# Editing a helical minibinder against a YkgJ family protein

The starting design was a helical minibinder of 71 residues that laid its first two helices against the YkgJ family cysteine cluster protein of Fervidicoccus fontis.

Target sequence: MFKFNCLLCGAVCCTFKSEEESPLVFPWEKRRLERLNKSSMFEPYIIYKINNEEIGVLMYRWKIEGRCLFLNREGRCTIHNSKPLSCKMFPLIIGLDDFTLRVSADCEVVKNHINDLETSDPKSSFPAEYPHAMKVFELIIKYDREAKKKGWNREIFKKEYSAHRIIDIDNLIKI

Starting binder sequence: MSDDDDFFKILLEKLEAKLEAVKNAKTPEEYKKRFKRARRFVRTFRSALENHEDKEALDDLSPFAAFLEEN

On the binder's first helix, Phe7 and Ile10 rested against target Ile141, Lys14 lay on target Phe99, and Asp3 formed a salt bridge with target Lys142. On the second, Phe41 and Phe45 also met target Phe99, Thr44 hydrogen-bonded to the strand backbone at target Leu101, and Arg40 paired with target Asp98. All structures and outcomes here were predicted by computation, not measured.

## 1. Positions 51 and 57

With histidine in place of Asn51 and glycine in place of Ala57, the variant greatly underperformed the starting design in silico. Neither original residue had a steady target contact, and the variant could not be placed reliably, so contacts did not explain the loss. Glycine may have loosened the third helix, but the edits were not tested separately. The starting design remained the incumbent, the best so far and the basis for the next variant.

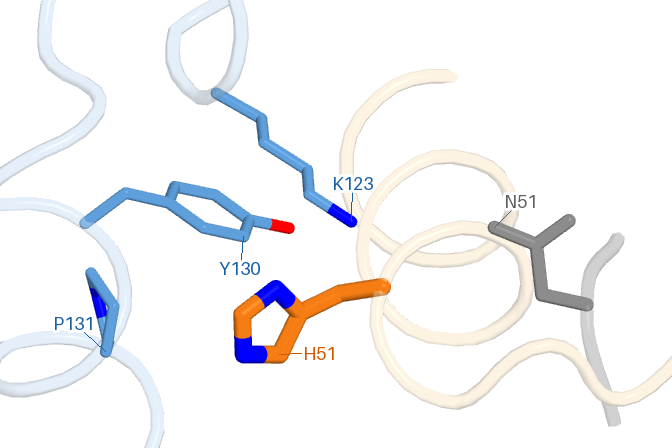
Histidine (orange) in place of Asn51 (gray), laid onto the earlier pose, with target Lys123, Tyr130 and Pro131 in blue. These views use one predicted model apiece and draw its polar contacts as dashes; the text counts only contacts that most of the models share.

## 2. Positions 14 and 52

Phenylalanine in place of Lys14, together with lysine in place of His52, made the modelled interaction stronger, and this variant became the incumbent. On the first helix, Lys14 had touched only target Phe99, whereas Phe14 also reached target Ile141, Asp144 and Arg145. On the second, His52 had lacked a steady partner, whereas Lys52 formed a salt bridge with target Glu138.

The pose shifted too. Binder Leu11 settled against target Phe137 and Ile141, while binder Phe7 and Ile10 left that isoleucine. Phe7 gained target Lys142, which lost its salt bridge to binder Asp3. A ring covering nonpolar surface and a new charge pair were both plausible benefits, but neither edit could be credited alone.

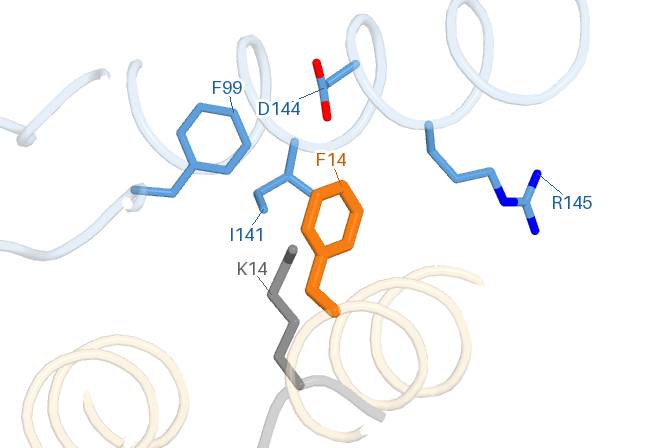
Phenylalanine in place of Lys14, with target Phe99, Ile141, Asp144 and Arg145.

## 3. Positions 13 and 40

Lysine in place of both Glu13 and Arg40 was predicted to be very harmful, and the incumbent stayed. Glu13, on the first helix, had formed a salt bridge with target Arg145. Arg40, on the second, had rested on target Thr100, near the like charge of target Arg102. No dependable pose emerged for the variant. Reversing the charge at position 13 may have turned attraction into repulsion, although the other edit could also have contributed.

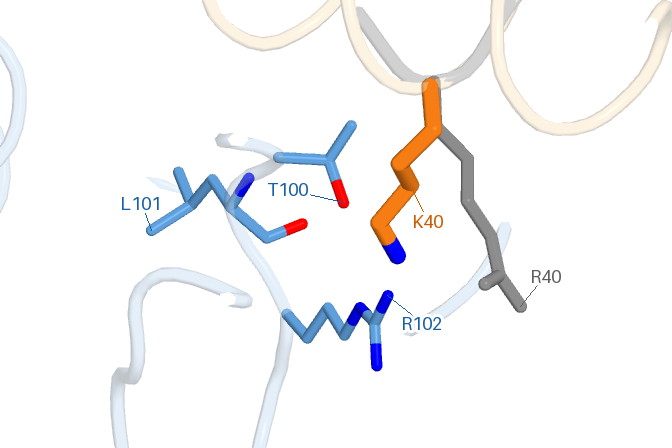
Lysine in place of Arg40, superimposed on the earlier pose, with target Thr100, Leu101 and Arg102.

## 4. Position 44

The variant with tyrosine in place of Thr44 was expected to be a much weaker binder and was dropped. From the second helix, threonine had fitted against target Thr100, Leu101 and Phe137 and hydrogen-bonded to the leucine's backbone. With tyrosine, the binder's placement became uncertain. The large ring probably could not fit this close approach or put its hydroxyl where threonine's had been.

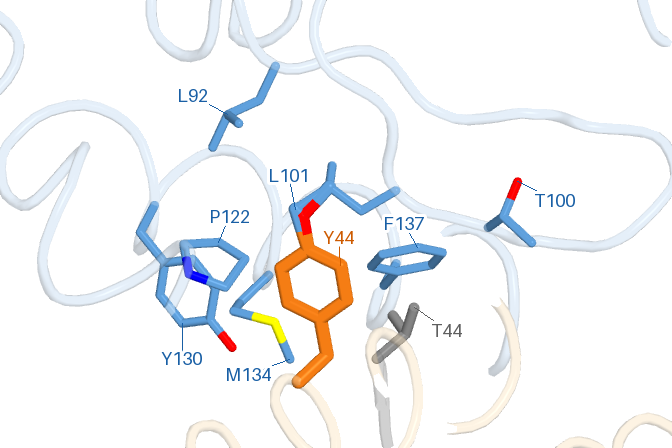
Tyrosine in place of Thr44, with target residues including Thr100, Leu101, Tyr130 and Phe137.

## 5. Positions 41 and 48

With tryptophan in place of Phe41 and leucine in place of Ala48, the modelled interaction got far weaker, and neither edit was kept. Both original residues had faced target Phe137 from the second helix, and Phe41 had also touched target Phe99 and Ile141. The variant had no reliable pose. Both edits added bulk, suggesting that one or both overcrowded this hydrophobic patch.

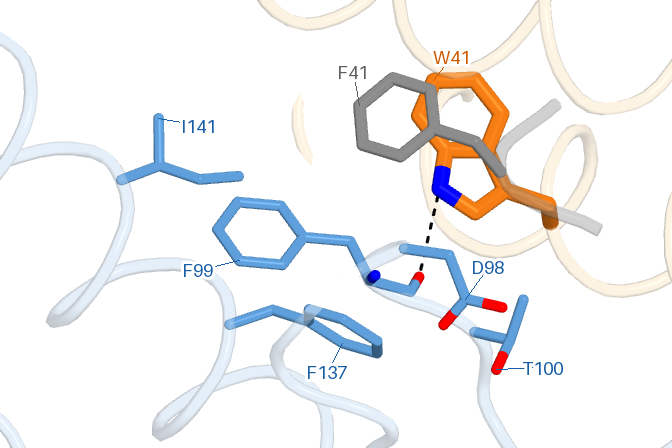
Tryptophan in place of Phe41, with target residues including Phe99, Phe137 and Ile141.

## 6. Position 11

Valine in place of Leu11 underperformed the incumbent by a wide margin in silico and was set aside. Leucine had reached from the first helix to target Phe137 and Ile141, while the variant's contacts could not be established. Valine is shorter and less favorable in helices, so lost reach or a less stable helix may have been responsible.

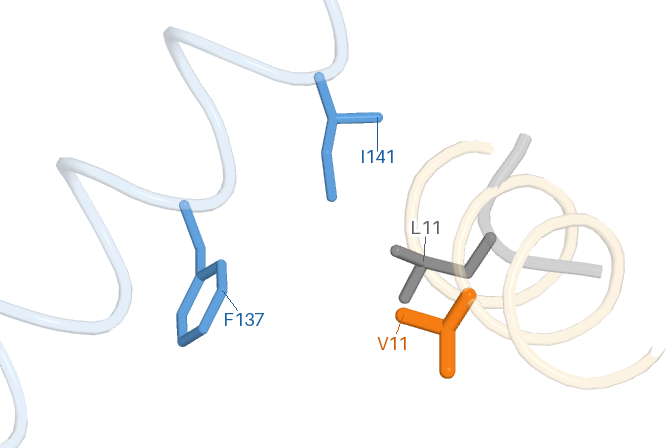
Valine in place of Leu11, with target Phe137 and Ile141.

## 7. Position 43

Glutamate in place of Arg43 was predicted to be harmful and was not retained. Neither residue made a steady target contact from this second-helix site. However, neighboring Thr44 traded its packing against target Thr100 and Leu101 for contact with target Phe99, including a backbone hydrogen bond. Binder Lys18 lost its hydrogen bond to target Asp98, and binder Ile10 gained target Ile141. The charge reversal may thus have acted indirectly, by altering how the helices sat.

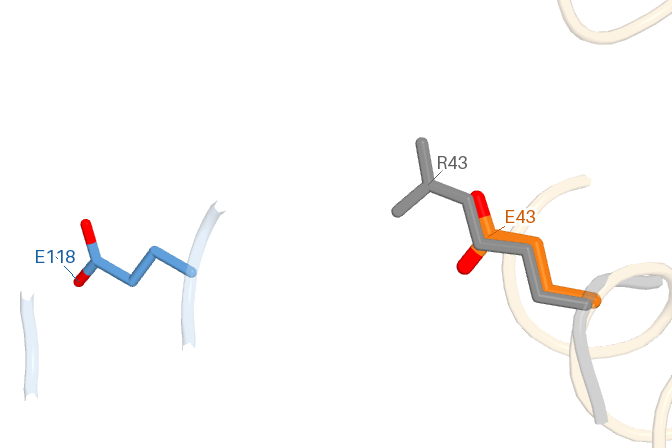
Glutamate in place of Arg43, with target Glu118.

## 8. Position 10

Arginine in place of Ile10 made the modelled interaction much weaker, leaving the incumbent unchanged. Isoleucine, on the first helix, had lain against target Arg145, and its replacement yielded no trustworthy pose. A positive charge beside that arginine, with target lysines nearby, was probably repelled.

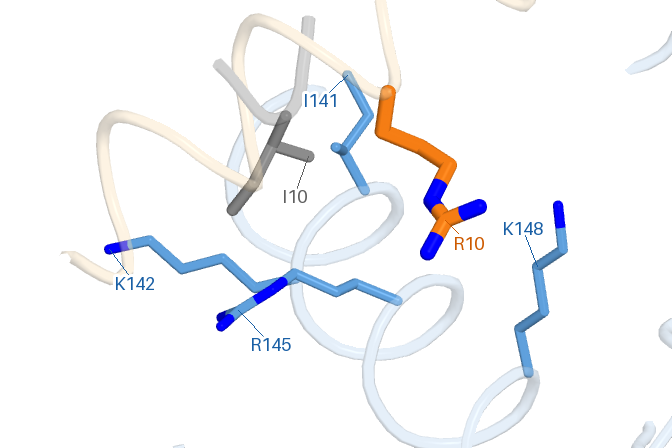
Arginine in place of Ile10, with target Ile141, Lys142, Arg145 and Lys148.

## 9. Position 50

With lysine in place of Glu50, the design was expected to be a far weaker binder, and glutamate stayed. On the second helix, Glu50 had sat near the like charge of target Asp121, so a positive residue might have seemed a better match. Yet the variant could not be positioned with confidence, and the earlier contacts offered no explanation.

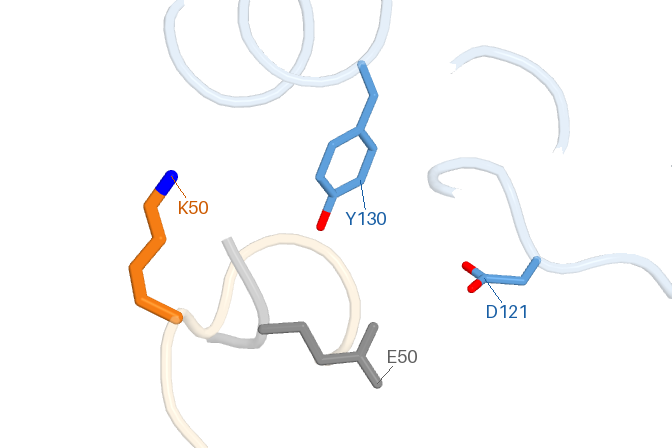
Lysine in place of Glu50, laid onto the earlier pose, with target Asp121 and Tyr130.

## 10. Positions 14 and 40

Tyrosine in place of Phe14, combined with glycine in place of Arg40, greatly underperformed in silico, and both were discarded. Tyr14 kept target Ile141 but lost the contacts with target Phe99, Asp144 and Arg145. Gly40 only grazed target Thr100, where arginine had packed. Binder Thr44 again moved toward target Phe99, and binder Lys18 lost its hydrogen bond. The added hydroxyl may have displaced the ring, or glycine may have destabilized the second helix; this variant could not separate the two.

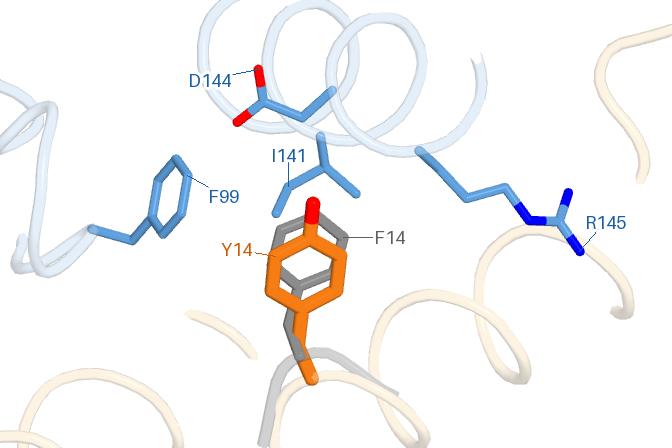
Tyrosine in place of Phe14, with target Phe99, Ile141, Asp144 and Arg145.

## 11. Position 7

Aspartate in place of Phe7 was predicted to be severely harmful and was rejected. The first-helix ring had covered target Phe137, Glu138 and Lys142, and without it no convincing pose was found. Aspartate likely gave up nonpolar packing while bringing a negative charge near target Glu138.

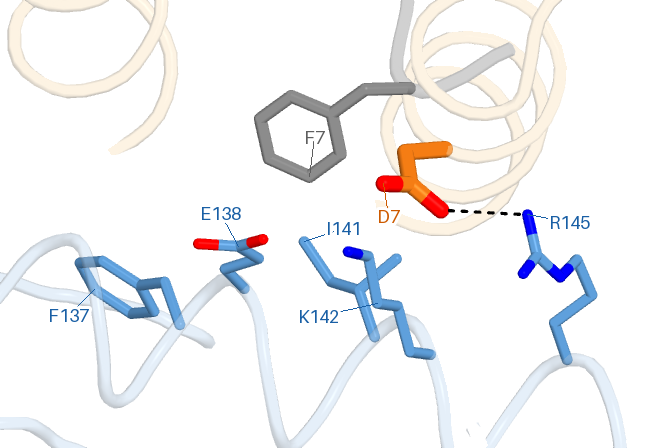
Aspartate in place of Phe7, with target residues including Phe137, Glu138 and Lys142.

## 12. Position 50

With asparagine in place of Glu50, the modelled interaction got much weaker, and the incumbent stood. The edit removed the like charge near target Asp121 but left the pose unresolved. Since neutral and positive replacements both fared badly, glutamate may have supported the binder's own helix or charge balance in a way the target contacts did not reveal.

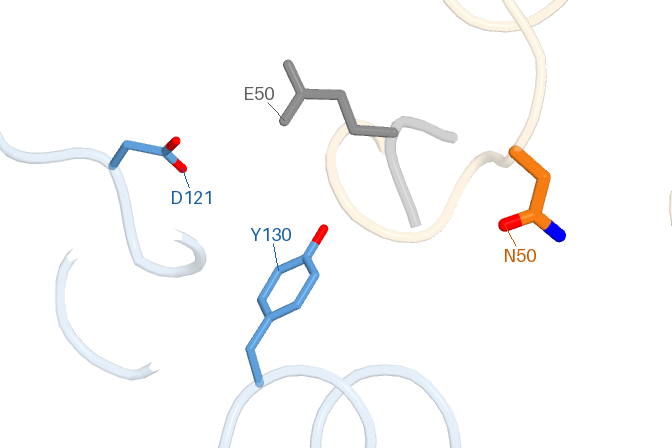
Asparagine in place of Glu50, overlaid on the earlier pose, with target Asp121 and Tyr130.

## 13. Position 12

Methionine in place of Leu12 outperformed the incumbent in silico and was carried forward. Neither side chain steadily touched the target from this first-helix position. Elsewhere, binder Lys18 lost its hydrogen bond to the backbone of target Asp98, which suggested that bond was dispensable. The contacts did not account for the gain.

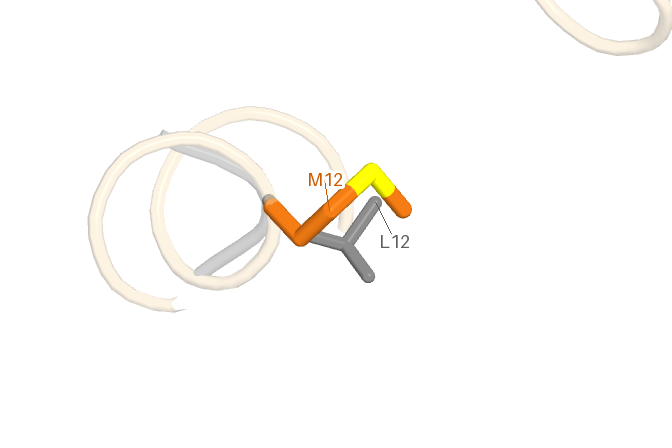
Methionine in place of Leu12, with no target residue near enough to be drawn.

## 14. Positions 18 and 37

Arginine in place of Lys18 and lysine in place of Arg37 were together predicted to be harmless, but brought no clear gain and were not adopted. On the first helix, position 18 went from brushing target Asp98 to brushing target Phe99. On the second, position 37 lost its salt bridge with target Asp97. Binder Phe7 also left target Phe137, and binder Arg40 left target Thr100. These contacts apparently mattered little in this setting.

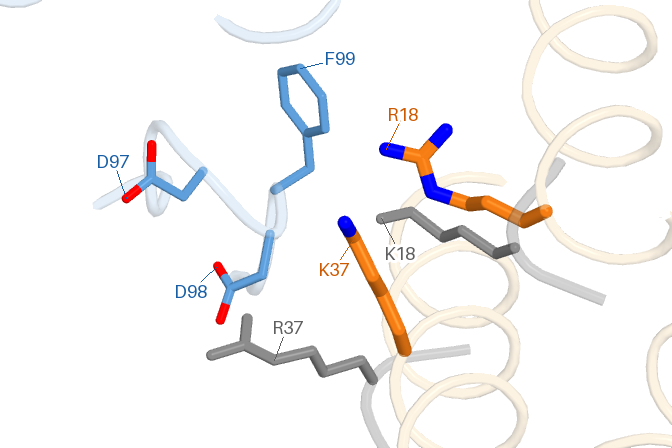
Lysine in place of Arg37 and arginine in place of Lys18, with target Asp97, Asp98 and Phe99.

## 15. Position 45

Valine in place of Phe45 was predicted to be helpful, and the variant became the incumbent. Although this second-helix phenylalanine had belonged to the starting interface, it no longer had a steady target contact. Valine only skimmed target Phe137. Removing an unused bulky ring may have let the helices settle, but so light a contact did not explain the gain.

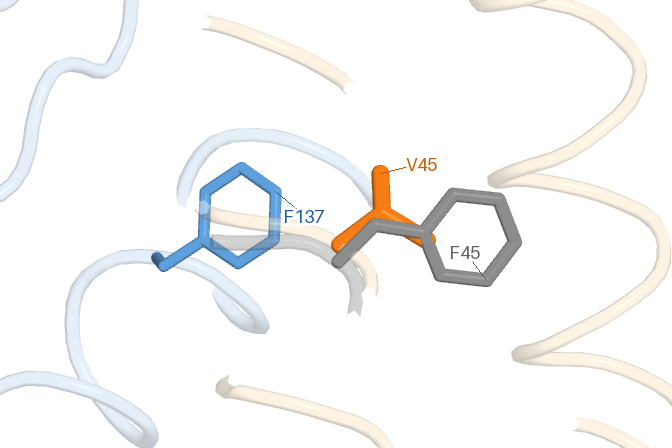
Valine in place of Phe45, with target Phe137.

## The resulting design

The best design came from variant 15 and carried Met12, Phe14, Val45 and Lys52. It far outperformed the starting design in silico, and its interface was predicted with confidence.

Final binder sequence: MSDDDDFFKILMEFLEAKLEAVKNAKTPEEYKKRFKRARRFVRTVRSALENKEDKEALDDLSPFAAFLEEN

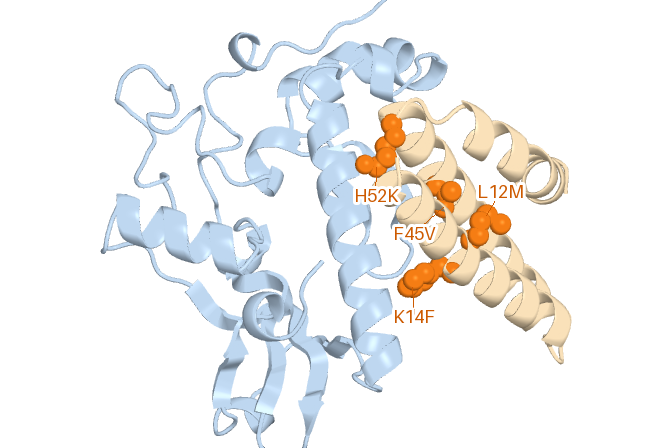
The whole final complex, with the target pale blue, the binder pale orange and side chains that differ from the start as orange spheres.

## What the predictions favored

The predictions favored hydrophobic cover over target Phe99, Phe137 and Ile141, supplied by binder Leu11, Phe14 and Phe41 and flanked by nonpolar Phe7 and Ile10. Close to the target, small residues appeared to fit: hydrogen-bonding threonine at binder position 44 and, less certainly, alanine at 48. Valine was preferred to phenylalanine at 45. Around this core, binder Glu13, Arg40 and Lys52 complemented target Arg145, Asp98 and Glu138, respectively, although none of these pairs was tested alone.

Single edits argued against aspartate at binder position 7, arginine at 10, shortening Leu11 to valine and a bulky ring at 44. The predictions also favored keeping binder Arg43 and Glu50, even though their target contacts gave little reason to expect it.